Nanobody edits against a DUF6194 domain-containing protein from Pseudonocardia alni

Target sequence: MLTCRQGWATVVRSDVNDTASDLDRPGAFRLNIGLPTARYRELFPTDPGIDPTTRDVLFPHPVHAAHRWVAVVQPDTTWPRVRELLDDAYDFAVRKHDNAIRRVHRMS

Starting nanobody (VHH), the binder: QVQLQESGGGLVQAGGSLRLSCAASGSFSKILAMGWYRQAPGKQRELVAAITFNGRTNYANSVKGRFTISRDNAANTVYLQMNSLKPEDTAVYYCNVLFVTTDDFVADYWGQGTQVTVSS

The two are predicted to dock like this:
Amino acid sequence: MLTCRQGWATVVRSDVNDTASDLDRPGAFRLNIGLPTARYRELFPTDPGIDPTTRDVLFPHPVHAAHRWVAVVQPDTTWPRVRELLDDAYDFAVRKHDNAIRRVHRMS
Amino acid sequence: QVQLQESGGGLVQAGGSLRLSCAASGSFSKILAMGWYRQAPGKQRELVAAITFNGRTNYANSVKGRFTISRDNAANTVYLQMNSLKPEDTAVYYCNVLFVTTDDFVADYWGQGTQVTVSS
Repeated sequence: MLTCRQGWATVVRSDVNDTASDLDRPGAFRLNIGLPTARYRELFPTDPGIDPTTRDVLFPHPVHAAHRWVAVVQPDTTWPRVRELLDDAYDFAVRKHDNAIRRVHRMS
Repeated sequence: QVQLQESGGGLVQAGGSLRLSCAASGSFSKILAMGWYRQAPGKQRELVAAITFNGRTNYANSVKGRFTISRDNAANTVYLQMNSLKPEDTAVYYCNVLFVTTDDFVADYWGQGTQVTVSS
């Protein structure tokens, strides 16, 4: 399950290694979520131009959007949508893991 | 490691009440949400109720007005008060905690499950 944890969602709590979202305030964090391509394209068929410091709004990950990562700073009213995306990301990560194991078994 | 201590559940007559509890402990930096999902035989697991880190609650339509989720932040414990129970509420109820690990990954952990049986 380590692969699924590493590949599906993370939190950034400060500006130490990532300054895109102005996180140097008490309690601030950005949640990052790795989505399947189809889900990402439903959310962002085009670049929405959203400022990544905006709170409680989903936006393409400032660096990893090309890998279909999305982000939200301090989700509140967006939480029901964010929870669905976290579940989608987990299922996607699990499917990738299972496919990798299946390929290894065929090669042995 | 994260552990969940689940309690409550059992057999109750239709119209009755039960209270579930779930306490999280272990190594984590933040809890993002806690709540319950349920699974009846032959059905998919479904959300029942959840409460987020800032106190926002979310309920399945089938339980709104009958079930109430609450949280004791100091104890990382959530409670589900289930009133006006119906036979259709019969299921195994699983506590879920969604948390941030000490190395900043998001993970969840599932309880063992608690049987709730509502007789007509």

The site joined the target's strand at Ala9 to Val11, its helical residues Trp79 and Arg83, and loop residues including Arg13, Phe29 and Asp76. The binder's CDR3 ran along the strand and reached the helix, CDR1 met Arg13, Phe29 and Trp79, and CDR2 met Phe29, Asp76, Thr77 and Trp79. Numbering is sequential along each chain, with no antibody scheme.

None of these nanobodies was made or assayed, and all structures and binding effects are predictions. Each trial edited the working design, the best so far, and was compared with it.

S29D, in CDR1, made little difference in the prediction. The binder's Ser29 had hydrogen-bonded to the target's Arg13, and aspartate turned this into a salt bridge. The pose shifted, and CDR3 traded contacts around the target's Arg5 and Gln6. An exposed charge pair may gain little over a hydrogen bond, since water competes for both partners. Serine stayed.

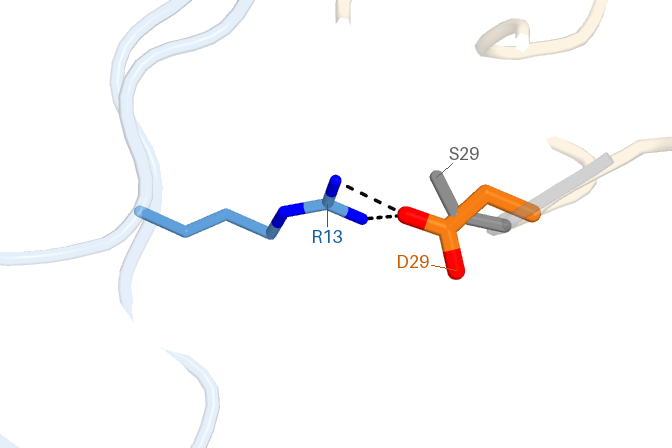
S29D beside the target's Arg13, with the old side chain gray, the new one orange and target residues blue, as in all the close-ups. Each close-up shows one of several predicted models, with close polar atoms joined by dashes; the text counts only contacts that most of the models share.

K30S+L32F+F105S was computed to be strongly unfavorable. In CDR1, Lys30 and Leu32 had rested against the target's Phe29, while Phe105 in CDR3 had covered its Arg5, Gln6 and Thr10. The variant could not be placed reliably. The serines removed packing surface from both loops and the new phenylalanine added bulk, but these effects could not be separated.

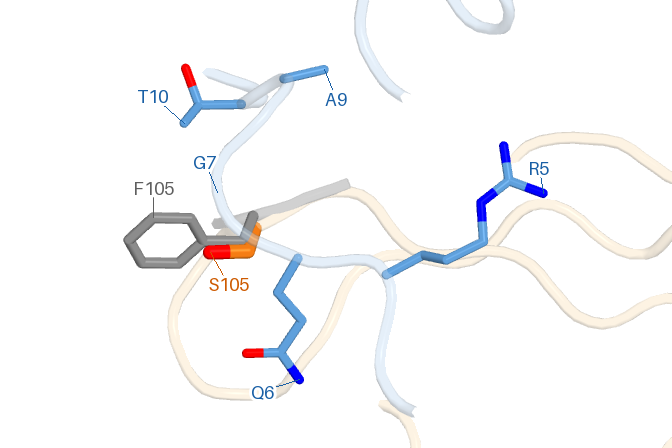
F105S with the target's Arg5, Gln6, Gly7, Ala9 and Thr10.

R56L+L98G came out far behind in the prediction. The binder's Arg56, in CDR2, had formed a salt bridge with the target's Asp76, hydrogen-bonded to its backbone and lain against Thr77. Leu98, in CDR3, had packed against the target's Trp79 and Arg83. No dependable binding mode emerged. Leucine cannot supply arginine's polar bonds and glycine has no side chain to cover the helix, so either loss could have mattered.

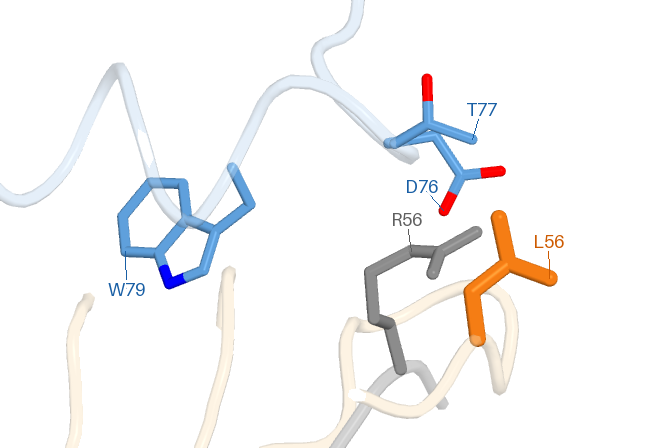
R56L with the target's Asp76, Thr77 and Trp79.

D108P, in CDR3, was computed to be favorable. The binder gave up a salt bridge from Asp108 to the target's Arg83, and proline settled against the target's Trp8 and Tyr90 instead. Its nonpolar ring suits aromatic neighbors and may also have stiffened the loop. The gain came even though the binder's Phe105 lost touch with the target's Arg5. Pro108 entered the working design.

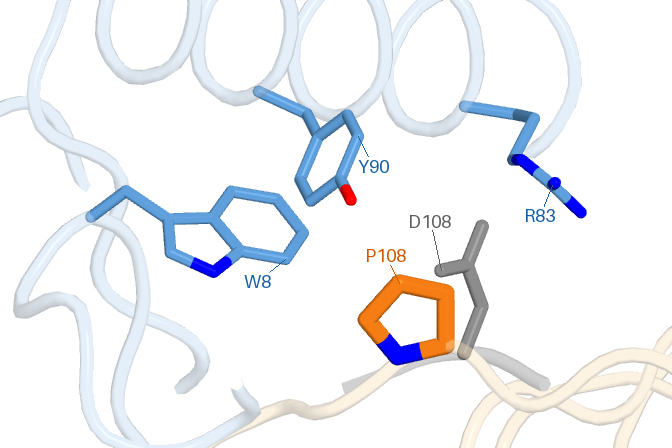
D108P with the target's Trp8, Arg83 and Tyr90.

With K30F+N58R, the design came out behind in the prediction. The binder adopted a different pose, in which position 30 left the target's Phe29 for Trp79, Arg83 and Leu86. In CDR2, Asn58 had made no lasting contact, whereas arginine reached the target's Val94 and formed a salt bridge with its Asp98. These contacts belonged to another arrangement altogether, so they said little about either edit in the original pose.

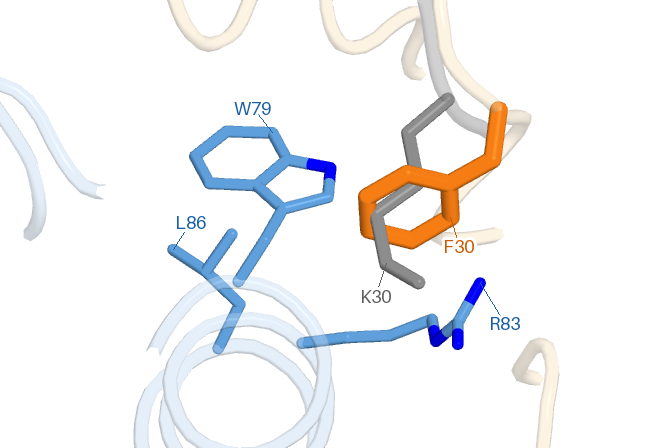
K30F with the target's Trp79, Arg83 and Leu86, the old binder overlaid on the new pose.

K30F+A33S+N96S came out ahead in the prediction. Where the binder's Lys30 had touched only the target's Phe29, phenylalanine spread across Val11, Arg13 and Phe29. Ser33 in CDR1 kept alanine's contact with the target's Trp79, and Ser96 in CDR3 only grazed Arg83, to which asparagine had hydrogen-bonded. Wider packing by the ring, with no positive charge near Arg13, was a plausible source of the gain, although no edit was isolated. All three were carried forward.

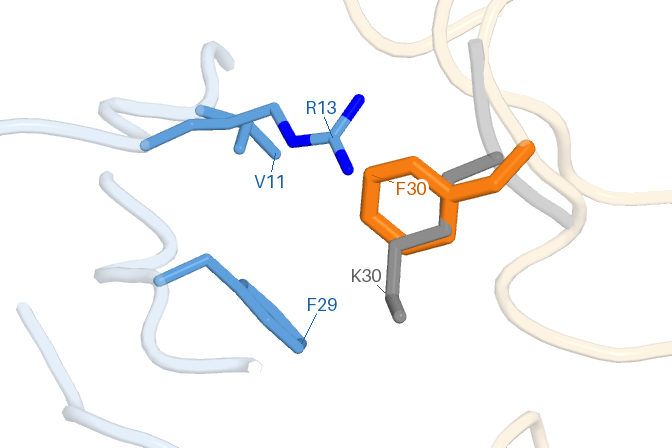
K30F with the target's Val11, Arg13 and Phe29.

For F30R+S96W+V106P, the computed effect was severely unfavorable, and the model found no convincing pose. The binder's Val106 had packed along the target's Trp8 to Thr10 and paired backbone to backbone with Ala9. Proline lacks the amide hydrogen that such pairing commonly uses. Arginine at 30 also put a positive charge where the ring had met the target's Arg13, and tryptophan at 96 was a large addition near its Arg83. Any of these could have contributed.

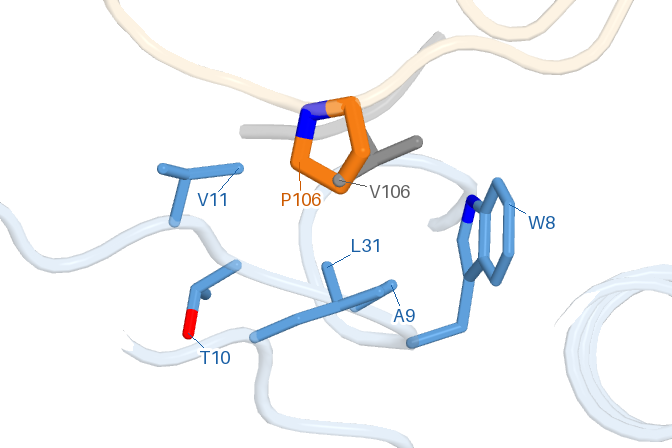
V106P with the target's Trp8, Ala9, Thr10, Val11 and Leu31.

F53N+R56H+A107P also came out well behind in the prediction, with no trustworthy placement. The binder's Phe53, in CDR2, had lain against the target's Phe29 and Pro75, and Ala107, in CDR3, against its Cys4. Asparagine offered less nonpolar surface, and histidine, shorter and mostly neutral, was probably a poor substitute for Arg56 at the target's Asp76. Proline may also have distorted CDR3 beside the paired backbone.

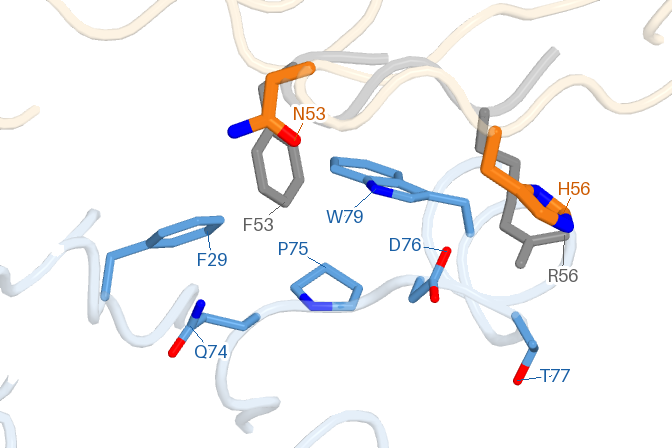
R56H and F53N with the target's Phe29, Gln74, Pro75, Asp76, Thr77 and Trp79.

The pair S29A+D104E was computed to be unfavorable. Alanine removed the binder's hydroxyl that had bonded to the target's Arg13. In CDR3, Glu104 kept aspartate's backbone hydrogen bond with the target's Val11 and added a salt bridge to Arg13, while the pose shifted. As with S29D, a new charge pair with this arginine came without a predicted improvement.

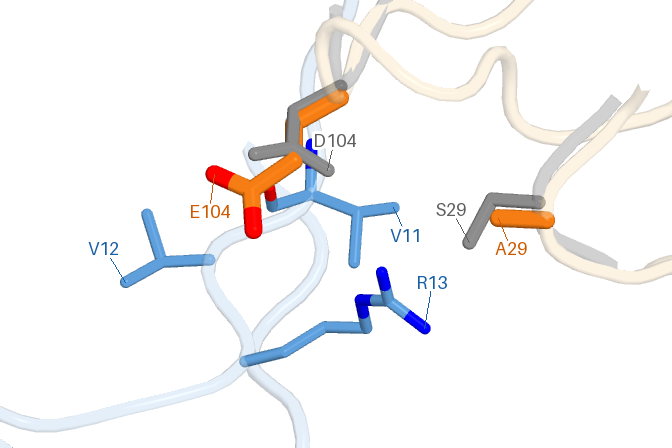
D104E and S29A with the target's Val11, Val12 and Arg13.

S33G+T52N came out behind in the prediction. Both binder positions had packed against the target's Trp79. Asn52, in CDR2, still did, but Gly33 scarcely reached it. The binder's Phe30 lost the target's Phe29 and its Asn54 lost a hydrogen bond to Asp76. New contacts, from binder Leu32 to target Leu31 and from framework Tyr37 to target Arg83 and Asp87, apparently did not compensate. Thinner cover on the tryptophan may have been part of the cost.

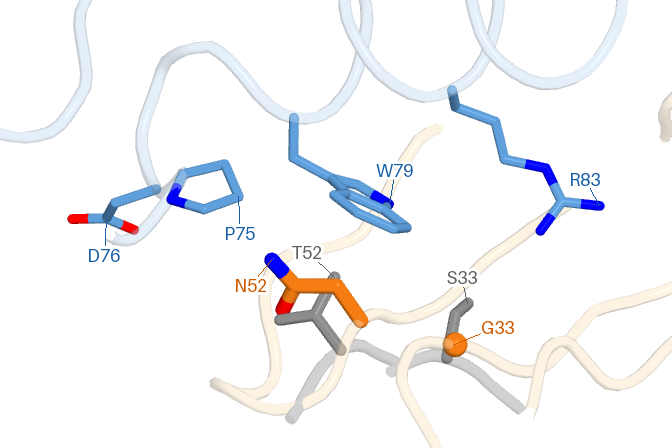
T52N and S33G with the target's Pro75, Asp76, Trp79 and Arg83.

Although chemically conservative, F53Y+D104E was computed to be highly unfavorable. The binder took up another pose, with Tyr53 hydrogen-bonding to the target's Arg83 and Asp87, away from the Phe29 and Pro75 that phenylalanine had covered. Position 104 lost its backbone bond to the target's Val11 and found no stable partner. Glu104 had kept that bond when paired with S29A, which cast suspicion on the tyrosine hydroxyl without proving it responsible.

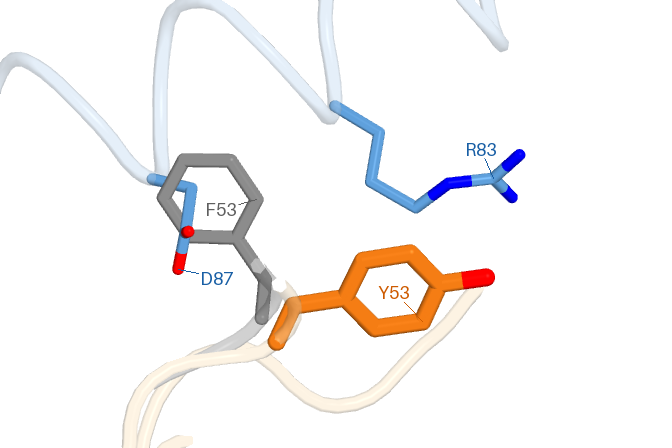
F53Y with the target's Arg83 and Asp87, the old binder overlaid on the new pose.

F53W+R56E+S96K came out behind in the prediction. The binder's Trp53 stayed on the target's Phe29, reached Gln74 and hydrogen-bonded to the backbone of Pro75. Lys96 formed a salt bridge with the target's Asp87, while Phe105 lost its contact with Gly7. Glu56, however, put a negative charge next to the target's Asp76, where arginine had been a complementary partner. That repulsion plausibly outweighed the additions.

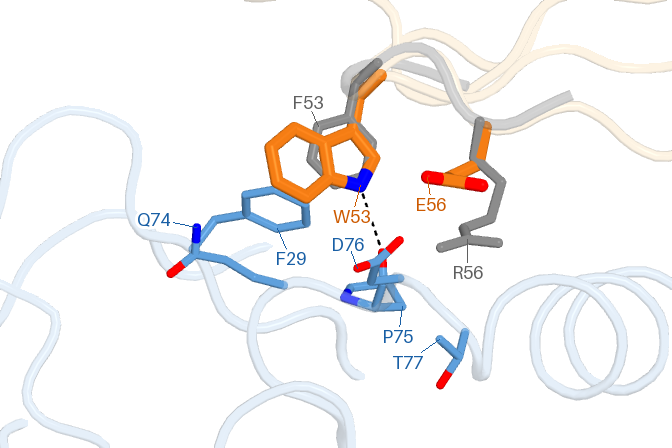
F53W and R56E with the target's Phe29, Gln74, Pro75, Asp76 and Thr77.

A107G alone was computed to be unfavorable by a large margin. The binder's Ala107 had touched the target's Cys4, and glycine merely brushed Trp8. So small a contact change hardly explained the result. Glycine may have loosened CDR3 between the strand-pairing Val106 and Pro108.

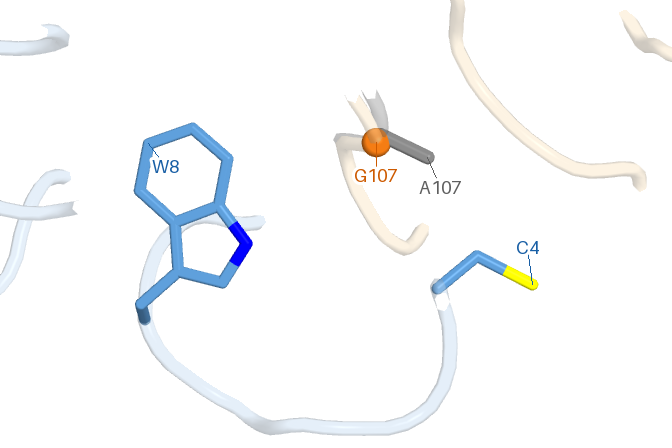
A107G with the target's Cys4 and Trp8.

The prediction put L32Y+F53K+D104R far behind and gave it no credible pose. The binder's Leu32 and Phe53 had both packed on the target's Phe29, and Asp104 had bonded through its backbone to Val11. A bulkier tyrosine and a charged lysine may have spoiled the nonpolar patch, while arginine at 104 could have been repelled by the target's Arg13.

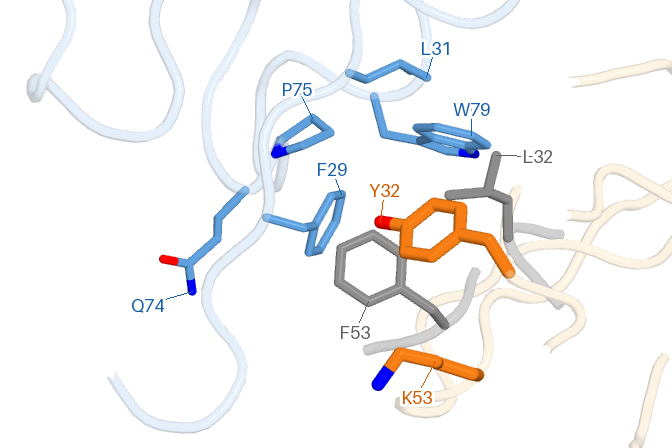
L32Y and F53K with the target's Phe29, Leu31, Gln74, Pro75 and Trp79.

R56E+N58R was computed to be favorable. The binder's Arg58, replacing an asparagine with no persistent contact, took over the salt bridge to the target's Asp76 and the packing on Asp76 and Thr77. Glu56 instead formed a salt bridge with the target's Arg55 and a hydrogen bond to Gln74. Each edit had appeared earlier in a design predicted to be worse, which suggested that they worked as a pair.

The pose shifted as well. The binder's Leu32 gained the target's Leu31, and framework residues Tyr37 and Leu47 met its Arg83 and Pro80. Binder Ser29, Phe30 and Phe53 lost contacts with target Arg13, Phe29 and Pro75, respectively. Both edits joined the working design.

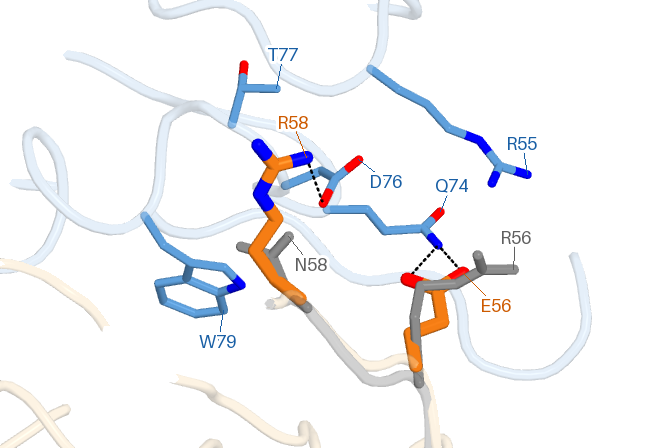
R56E and N58R with the target's Arg55, Gln74, Asp76, Thr77 and Trp79, the old binder overlaid on the new pose.

T52S+S96N+P108D, which restored two starting residues, came out behind in the prediction. In the working design, the binder's Ser96 now hydrogen-bonded to the target's Arg83, and Pro108 packed against Arg83, Leu86 and Tyr90. Neither replacement held a steady contact. Ser52 kept threonine's packing on the target's Trp79 and added a hydrogen bond to it, while the pose shifted and CDR1 exchanged partners. Losing the grip on the helix was a likely cost, consistent with the earlier predicted gain from D108P.

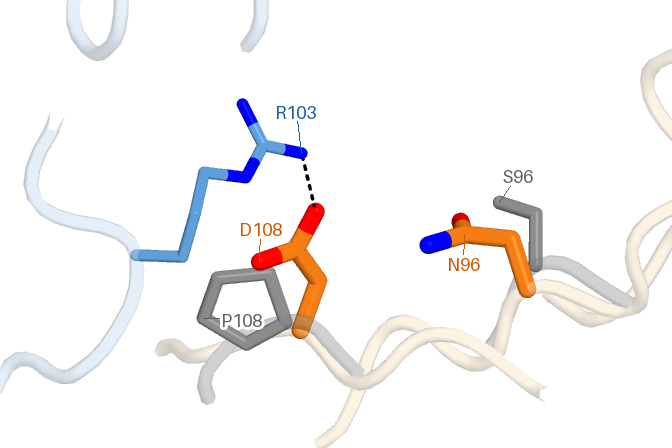
P108D and S96N with the target's Arg103, the old binder overlaid on the new pose.

F30Y was computed to be roughly neutral. Tyrosine preserved the binder's ring packing against the target's Arg13 and added a hydrogen bond to it, which perhaps only replaced bonds to water. Phenylalanine was retained.

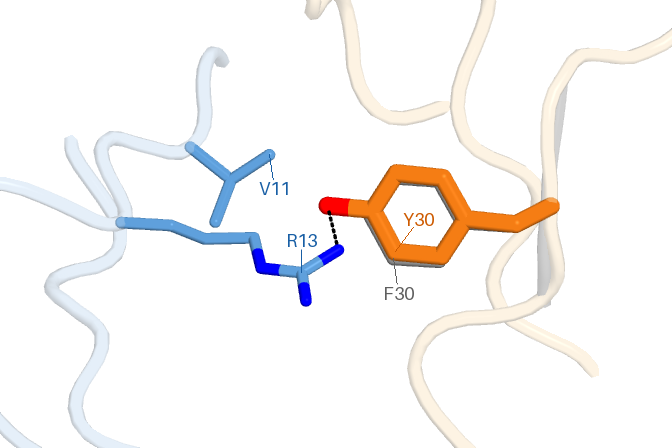
F30Y with the target's Val11 and Arg13.

The best design overall carried K30F+A33S+R56E+N58R+N96S+D108P. It came out far ahead of the starting nanobody in the prediction, with a confidently modelled interface.

Final sequence: QVQLQESGGGLVQAGGSLRLSCAASGSFSFILSMGWYRQAPGKQRELVAAITFNGETRYANSVKGRFTISRDNAANTVYLQMNSLKPEDTAVYYCSVLFVTTDDFVAPYWGQGTQVTVSS

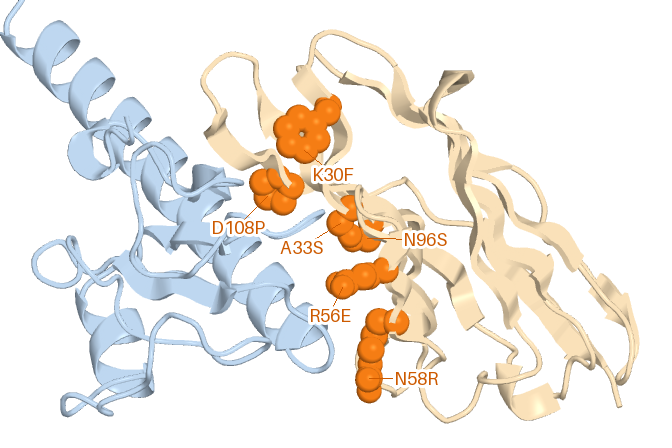
The whole final complex, with the target pale blue, the binder pale orange and side chains that differ from the start as orange spheres.

Against this target, the predictions favored close packing on the helix and backbone pairing along the strand. The binder's Leu98 covered the target's Trp79, Arg83 and Leu86, with small side chains at binder positions 33 and 52 against Trp79 and serine at 96 bonding to Arg83. Proline at 108, on the target's Arg83, Leu86 and Tyr90, was preferred to aspartate, and alanine at 107 was strongly preferred to glycine. Binder Val100, Phe105 and Val106 lined the target's Gly7 to Val11, with Val106 supplying the backbone bonds.

Around the target's Phe29 and Arg13, the predictions favored nonpolar and aromatic residues: leucine at binder position 32, phenylalanine at 53 and either phenylalanine or tyrosine at 30. They also favored a binder arginine facing the target's Asp76, best placed at 58 with glutamate at 56 facing the target's Arg55.

The changes to avoid, as far as the predictions showed, were an acid beside the target's Asp76 with no accompanying arginine, glycine at binder positions 33, 98 or 107, proline at 106 or 107, and polar replacements for the binder's Phe53 or Phe105. Apart from A107G, these warnings came from combined edits and remained inferences. Extra polar bonds to the target's Arg13 brought no predicted benefit.